# A nanobody against a Cytophagales thioesterase

The starting design was a 112-residue nanobody, modelled against a thioesterase from Cytophagales.

Target sequence: MTNGLEFFKQSIGKEAKDGSPSPFGRWLNGKLIEAEEGFIKVEYLVRPEFANPAGMIHGGAYAAIFDEVMGMTTFTLNQPEFFAAINLNIDFLRPSQVGETITIQSEVVRAGRTMAHVEAKIFGSEGKLRAKASSNLIKTAFPH

Starting nanobody: EVQLVESGGGLVQAGGSLRLSCVASGITIENIIMAWYRQPPGNERDWVATIFMVAAGYADSVKGRFTVSRDNAKNTLYLQMNSLEPEDTATYYCWDSSTNIWGQGTLVTVSS

The two are predicted to dock like this:
Amino acid sequence: MTNGLEFFKQSIGKEAKDGSPSPFGRWLNGKLIEAEEGFIKVEYLVRPEFANPAGMIHGGAYAAIFDEVMGMTTFTLNQPEFFAAINLNIDFLRPSQVGETITIQSEVVRAGRTMAHVEAKIFGSEGKLRAKASSNLIKTAFPH
Amino acid sequence: EVQLVESGGGLVQAGGSLRLSCVASGITIENIIMAWYRQPPGNERDWVATIFMVAAGYADSVKGRFTVSRDNAKNTLYLQMNSLEPEDTATYYCWDSSTNIWGQGTLVTVSS
Repeated sequence: MTNGLEFFKQSIGKEAKDGSPSPFGRWLNGKLIEAEEGFIKVEYLVRPEFANPAGMIHGGAYAAIFDEVMGMTTFTLNQPEFFAAINLNIDFLRPSQVGETITIQSEVVRAGRTMAHVEAKIFGSEGKLRAKASSNLIKTAFPH
Repeated sequence: EVQLVESGGGLVQAGGSLRLSCVASGITIENIIMAWYRQPPGNERDWVATIFMVAAGYADSVKGRFTVSRDNAKNTLYLQMNSLEPEDTATYYCWDSSTNIWGQGTLVTVSS
């Protein structure tokens, strides 16, 4: 059984570099703000490494944040299986600048027998919607 | 009942090595997040390392010197500690994220 919710609850207020086993998650280095069954909220500093040449967040960095956080959200469900994403659909709505803190909210909309549907939104420091995403994840055995 | 039992601590000279073990019972550790923490004398517990599946993360103070691993057949978590320094002196605890259970700890003393 995977019990990610207890891990996340212990991690509230901490950045991923200070406890996450996920190498990609530590590199992105989000700060966990909220964790409940089927919901997480994470803040990210838009670092220079996330930027395009204009000093705005790269679309690929938005995608990396969505993929990491939406996958994490499935671990709050306390299910015995691993969830593997089969798609990620993103609307890029507004840019975010280097040095800005952005907030992602991610929610399991439906968890069925074989699949989960997750939706997420990224907001700027002023609270305006910057991007949104949806993803379908399939239950599978944990990779060996 | 879930139990975690740490062992392998002791007195070691600076520059030395120790391997800590944490034997788990009442749970299977293969697909859960496990961690090592340490509590230096008179201080709070500090995170040392976390393992999930094949991936691990380390505190900056131990990175490159400590390695967390597990043996799923023995249901045992390990911490290999190399190039030990006096600042590594602490009681070391393993932690099971699935039940939020801690072991009783094993004392490591590093003398200069």

In CDR2, the binder's Phe52 lay against the target's Pro21, Phe75 and Phe142, and its Met53 against Phe142 and Pro143. Thr50 of the binder met the target's Pro21 and hydrogen-bonded to the Gly19 backbone. The binder's Ala55 rested on Pro23, and its Ala56 backbone bonded to Arg26.

From CDR1, Asn31 reached the target's Phe142 and Ile33 its Phe7. Framework Trp47 covered the target's Asp18 and Gly19, while Trp95 of CDR3 leaned on its Phe7 and Gln10.

All structures and binding effects described here came from calculation, not experiment. Residues are numbered sequentially along each chain, not by an antibody scheme. Each mutant was built on the current lead, initially the starting design, and compared with it.

## CDR2 and the target's phenylalanines

The F52V swap replaced the binder ring that touched the target's Pro21, Phe75 and Phe142. Predicted affinity fell sharply, and the mutant could not be placed reliably. Valine is hydrophobic, but was probably too short to bridge those three rings.

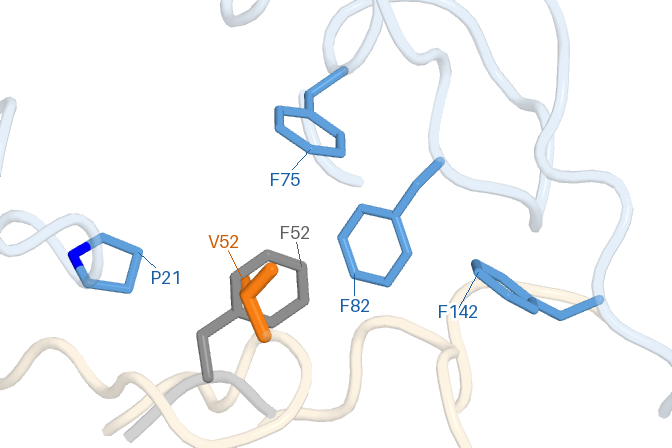
F52V beside the target's Pro21, Phe75, Phe82 and Phe142, with the old side chain gray, the new one orange and target residues blue. These views use one predicted model apiece and draw its polar contacts as dashes; the text follows the consensus of the predictions, so the two can differ.

Another mutant paired I32D with F52M. The binder's Ile32 had only grazed the target's Met1, whereas Phe52 held the three contacts just described. The modelled interaction became much weaker, with no dependable pose. Either the new charge or the missing ring could have been responsible.

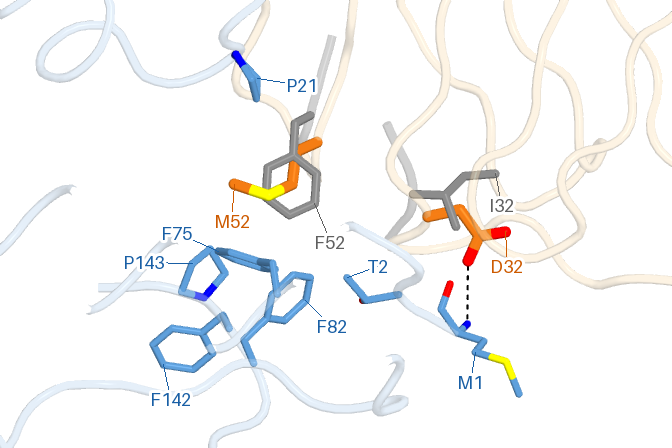
F52M and I32D with the target's Met1, Thr2, Pro21, Phe75, Phe82, Phe142 and Pro143.

M53G removed the binder side chain that lay across the target's Phe142 and Pro143. A large fall in predicted affinity followed, and the binding position became uncertain. Glycine offered nothing to cover those nonpolar surfaces and may also have loosened CDR2.

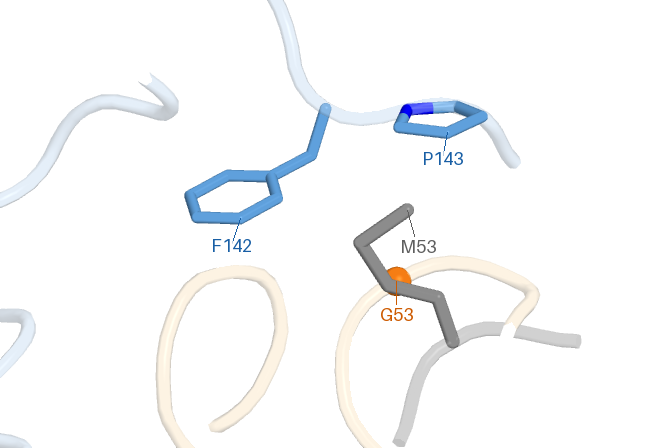
M53G next to the target's Phe142 and Pro143.

With F52I, a branched aliphatic group took the place of the binder ring among the target's Pro21, Phe75 and Phe142. The modelled interaction weakened greatly, and no convincing complex emerged. One more carbon than valine was not enough, suggesting that shape mattered alongside hydrophobicity.

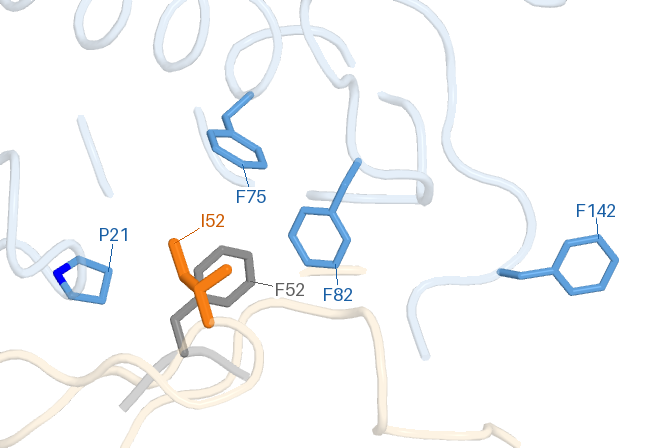
F52I among the target's Pro21, Phe75, Phe82 and Phe142.

## CDR3, CDR2 and the target's first helix

W95S took away the binder indole that rested on the target's Phe7 and Gln10. Predicted affinity stayed about the same, and the starting design remained the current lead. Serine merely brushed Gln10, so the tryptophan, for all its size, had apparently contributed little.

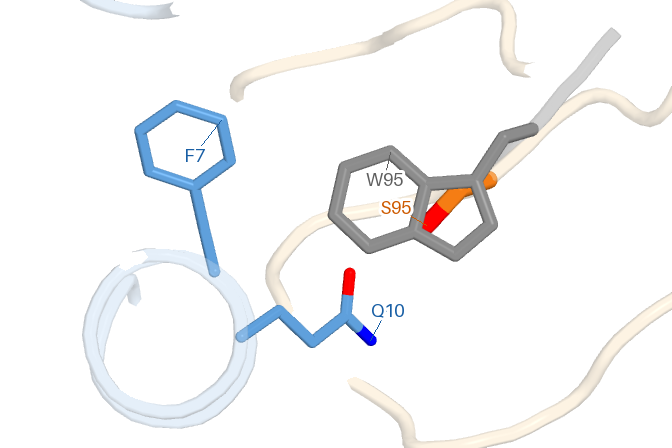
W95S facing the target's Phe7 and Gln10.

G57P, W95G and S97G were made together. Besides Trp95's contacts with Phe7 and Gln10, the binder's Gly57 had skimmed the target's Ser20, Pro21 and Arg26, and its Ser97 had skimmed Asn3, Glu6 and Phe7. The modelled interaction got weaker.

The binder's Pro57 now pressed on Pro21 and Arg26, Gly95 made no lasting contact, and Gly97 formed a main-chain hydrogen bond with Phe7. CDR1 gained contacts with the target's Asn3, but the binder's Thr50 left Pro21 and its Ala56 lost the bond to Arg26. Disturbing CDR2 may have outweighed the gains, although no swap could be singled out.

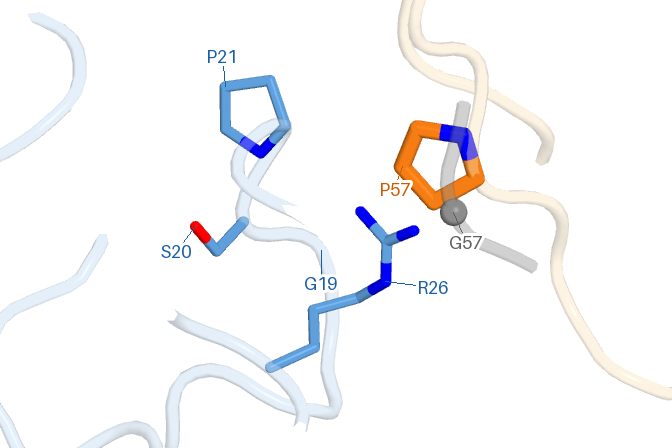
G57P near the target's Gly19, Ser20, Pro21 and Arg26.

F52M was then made alone, again removing the binder ring from the target's Pro21, Phe75 and Phe142. Predicted affinity dropped steeply, leaving no trustworthy pose. This swap was therefore sufficient for a loss like the one seen with I32D. A flexible chain seemed a poor substitute for a flat, rigid ring.

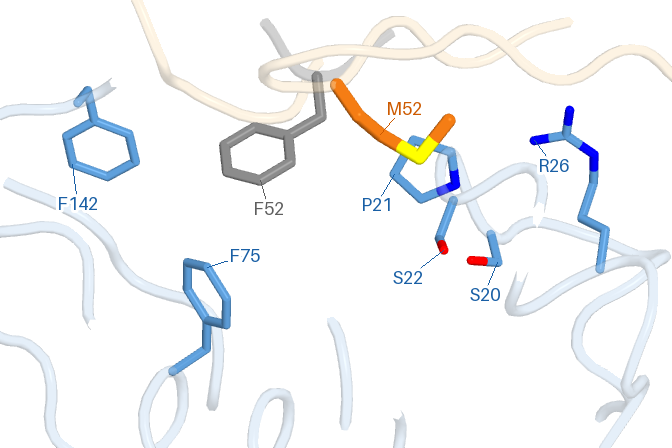
F52M, overlaid on the current lead's pose, with the target's Ser20, Pro21, Ser22, Arg26, Phe75 and Phe142.

One mutant combined S97P, T99S and N100L in CDR3. Ser97 had lightly touched the target's Asn3, Glu6 and Phe7, Thr99 had no regular partner, and Asn100 had just reached the target's Glu6 and Gln10. The modelled interaction got stronger, and this mutant became the current lead.

The binder's Pro97 settled against Asn3, Glu6 and Phe7, while Ser99 and Leu100 made no persistent contact. In CDR1, Ile32 met the target's Asn3, and Ile33 gained a backbone hydrogen bond to Asn3 and a contact with Phe75. The binder's Trp95 left Phe7. Proline may have both stiffened the loop and supplied a nonpolar surface, but the gain belonged to the three swaps together.

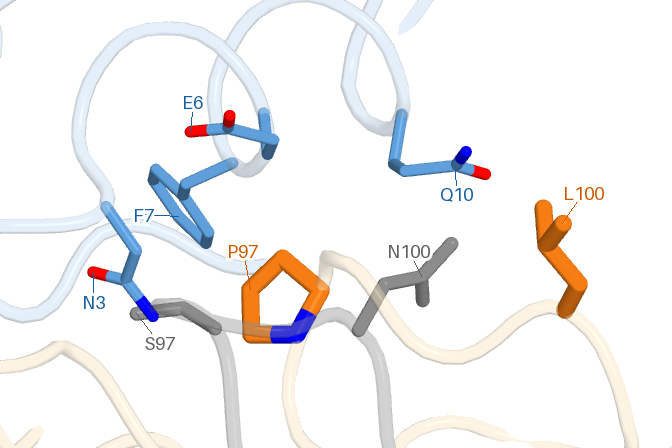
S97P and N100L with the target's Asn3, Glu6, Phe7 and Gln10.

## CDR2 along the Gly19–Pro21 loop

N31S, T50R and I51D came as a group. The binder's Asn31 had touched the target's Phe142, and its Ile51 had grazed Pro21. Its Thr50 had lain against Phe7 and Pro21 while bonding to the Gly19 backbone. Predicted affinity fell a long way, and the nanobody found no clear placement. Arginine may have crowded the threonine's site, or aspartate may have unsettled the base of CDR2, but the effects were not separated.

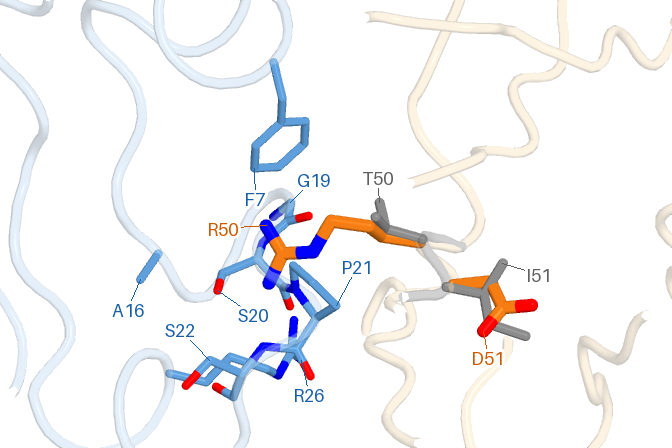
T50R and I51D, overlaid on the current lead's pose, with the target's Phe7, Ala16, Gly19, Ser20, Pro21, Ser22 and Arg26.

T50S removed one methyl group from the binder residue that contacted the target's Phe7, Gly19 and Pro21. The result was a weaker modelled interaction. Serine kept the Gly19 hydrogen bond and the Pro21 contact but no longer reached Phe7. Threonine thus appeared to do two jobs, bonding through its hydroxyl and filling nonpolar space with its methyl.

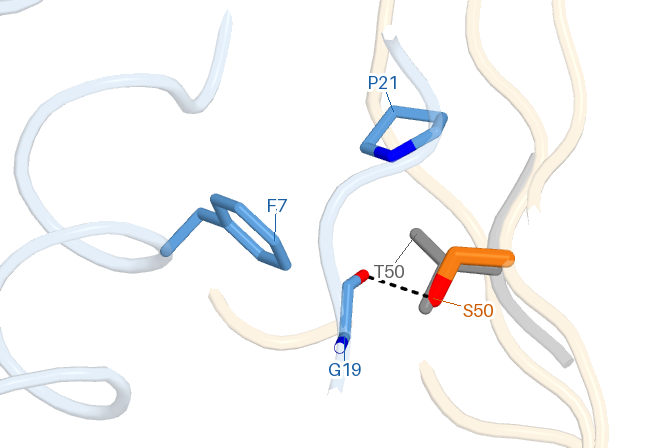
T50S beside the target's Phe7, Gly19 and Pro21.

G57K added a long, positive side chain where the binder's glycine had passed close to the target's Ser20, Pro21 and Arg26. The modelled interaction grew far weaker, and its geometry could not be trusted. Lack of room, repulsion by Arg26 or a backbone shape that needed glycine could each have contributed.

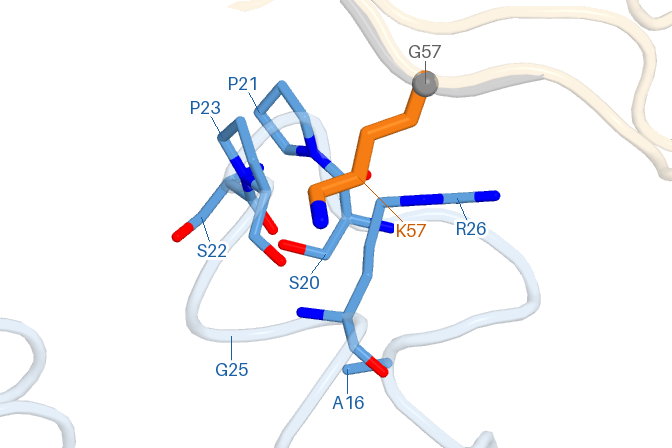
G57K, overlaid on the current lead's pose, near the target's Ser20, Pro21, Ser22, Pro23 and Arg26.

## CDR3 and CDR1 at the target's N-terminus

S98K changed a binder serine that sat against the target's Glu6. Predicted affinity rose, making this mutant the current lead. Lysine reached both Asn3 and Glu6, although the binder's Ile33 lost touch with Phe75 and its Phe52 with Phe82. A positive charge near the glutamate plausibly helped, but the contacts did not establish a salt bridge.

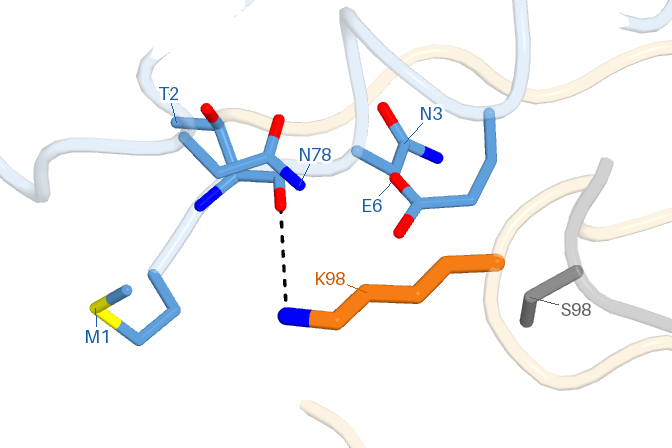
S98K with the target's Met1, Thr2, Asn3, Glu6 and Asn78.

N31I and K98N replaced the binder's asparagine on the target's Phe142 and its lysine on Asn3 and Glu6. The modelled interaction became much weaker. Yet Ile31 touched both Thr2 and Phe142, Asn98 kept the lysine's partners, and the binder's Ala56 gained a main-chain bond to Pro21. The contacts did not explain the loss, though removal of the charge near Glu6 may have played a part.

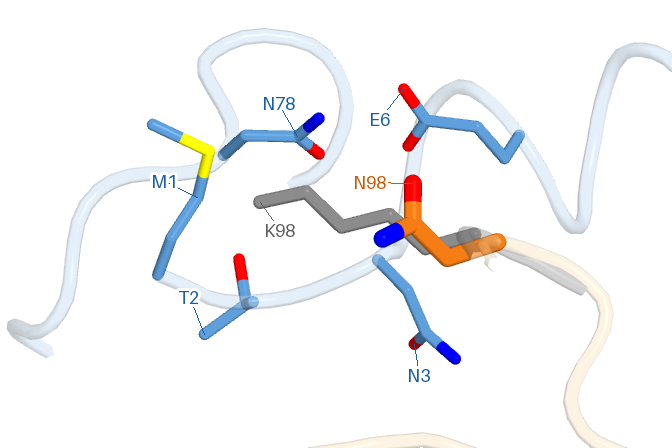
K98N with the target's Met1, Thr2, Asn3, Glu6 and Asn78.

I32Y and I33Y were combined with K98S. The binder's Ile32 had rested on the target's Thr2 and Asn3, Ile33 had touched Phe7 and bonded through its backbone to Asn3, and Lys98 had met Asn3 and Glu6. Predicted affinity fell heavily.

In the mutant, Tyr32 lay on the target's Phe142, Tyr33 touched Phe7, Phe8 and Pro21 without the Asn3 bond, and Ser98 only brushed Met1 and Asn3. Returning to serine presumably gave up the lysine's benefit, while the bulky rings may have pushed CDR1 off Asn3.

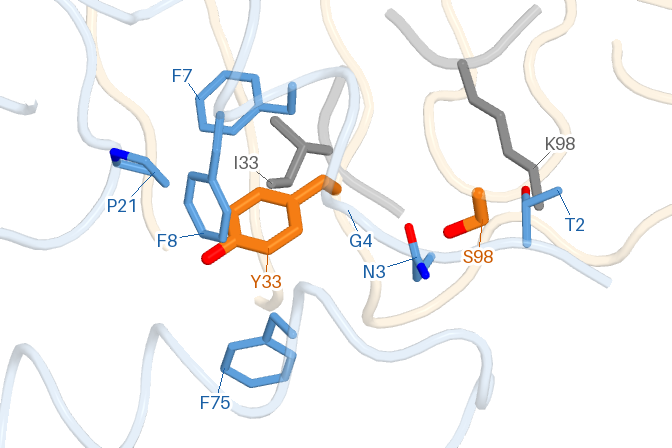
I33Y and K98S with the target's Thr2, Asn3, Gly4, Phe7, Phe8, Pro21 and Phe75.

P97V exchanged the binder proline lying on the target's Glu6 and Phe7 for a nonpolar residue of similar size. The modelled interaction weakened drastically, and no pose was well supported. Proline's ring, with its restraint on the backbone, probably mattered more than hydrophobic bulk in this version of CDR3.

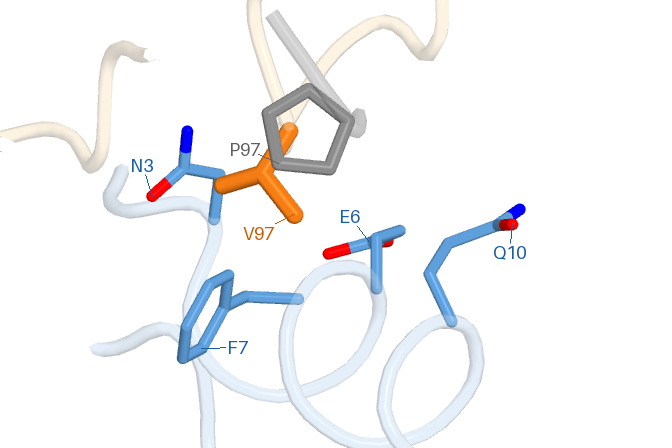
P97V, overlaid on the current lead's pose, with the target's Asn3, Glu6, Phe7 and Gln10.

I32L and A56I altered the binder's isoleucine on the target's Thr2 and Asn3 and the alanine whose backbone bonded to Arg26. Predicted affinity rose, and the double mutant took over as the current lead. Leu32 kept the same partners, while Ile56 lost the Arg26 bond and only grazed Pro21. A subtly better fit was possible, but these contacts neither accounted for the gain nor showed which swap produced it.

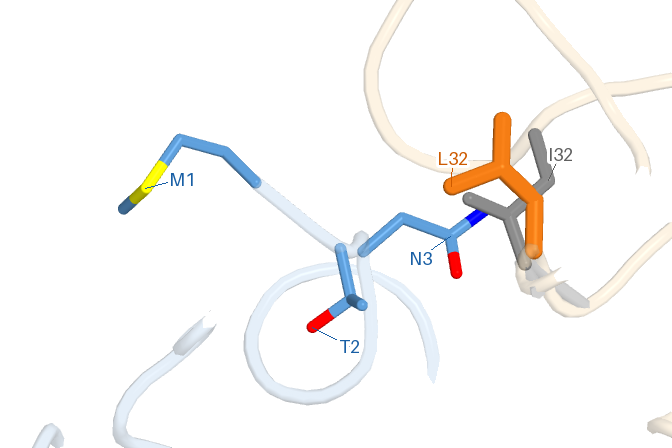
I32L beside the target's Met1, Thr2 and Asn3.

## CDR2 around Pro21

T50N put an amide in place of the binder threonine that touched the target's Phe7 and Pro21 and bonded to the Gly19 backbone. Predicted affinity dropped sharply, and the complex could not be modelled with confidence. Asparagine can donate a hydrogen bond too, but its longer, more polar side chain probably fitted badly between the two rings.

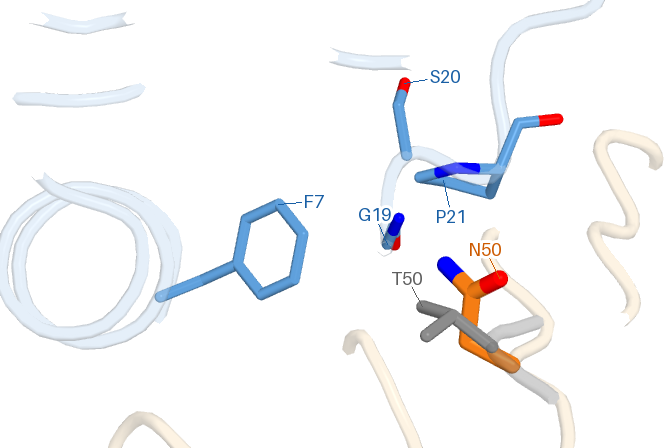
T50N with the target's Phe7, Gly19, Ser20 and Pro21.

F52Y added a hydroxyl to the binder ring set among the target's Pro21, Phe75 and Phe142. The modelled interaction got weaker. Tyrosine held on to Pro21 and Phe75 but lost Phe142, and the binder's Ala55 gained a contact with Pro21. Keeping a ring cost less than valine, isoleucine or methionine had in the starting design, but the hydroxyl apparently did not suit this nonpolar patch.

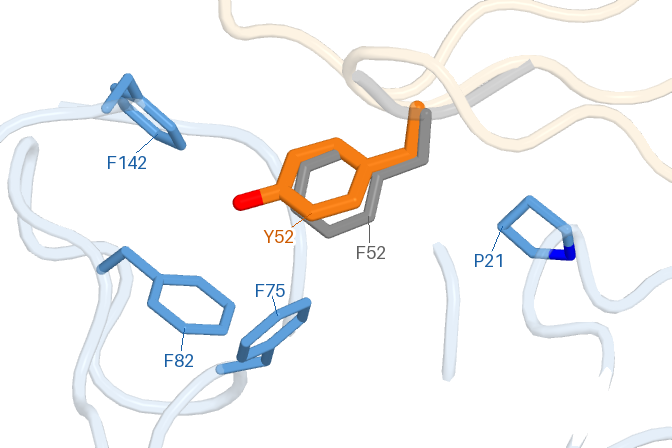
F52Y among the target's Pro21, Phe75, Phe82 and Phe142.

## What the target's surface favored

The best design overall carried I32L, A56I, S97P, S98K, T99S and N100L. Its predicted affinity was far higher than that of the starting design, and its interface was modelled with confidence.

Final nanobody: EVQLVESGGGLVQAGGSLRLSCVASGITIENLIMAWYRQPPGNERDWVATIFMVAIGYADSVKGRFTVSRDNAKNTLYLQMNSLEPEDTATYYCWDPKSLIWGQGTLVTVSS

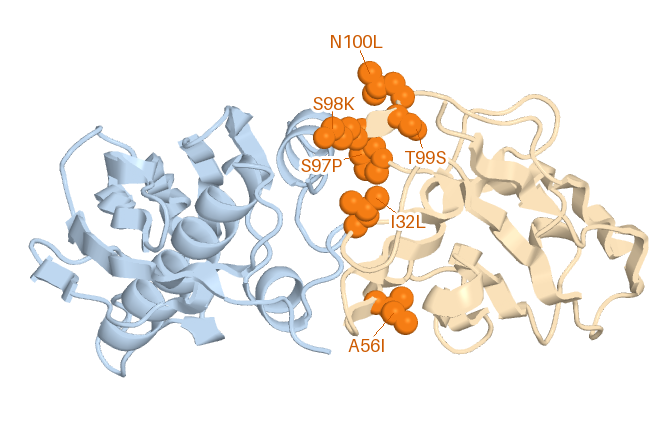
The whole final complex, with the target pale blue, the binder pale orange and side chains that differ from the start as orange spheres.

The predictions favored nonpolar cover for the patch formed by the target's Pro21, Phe75, Phe82, Phe142 and Pro143. Phenylalanine at binder position 52 outperformed every replacement tried, and methionine at 53 far outperformed glycine. At binder position 50, they favored threonine, able to bond to the target's Gly19 backbone while touching Phe7 and Pro21.

At the target's N-terminus, they favored a rigid proline at binder position 97 against Glu6 and Phe7, and lysine at 98 beside Asn3 and Glu6. The binder's aliphatic Leu32 and Ile33 and its Asp96 also engaged Asn3, though their separate contributions were not tested. Neither the binder's Trp95 side chain nor the bond to the target's Arg26 appeared essential.

The predictions argued against aliphatic residues or tyrosine at binder position 52, serine or asparagine at 50, glycine at 53, lysine at 57 and valine at 97. Tyrosines at 32 and 33 and charges at 50 and 51 also fared badly, but only in combined swaps. Overall, the calculations favored preserving the close fit of CDR2 around Pro21 and adding shape and charge complementarity at the target's first helix.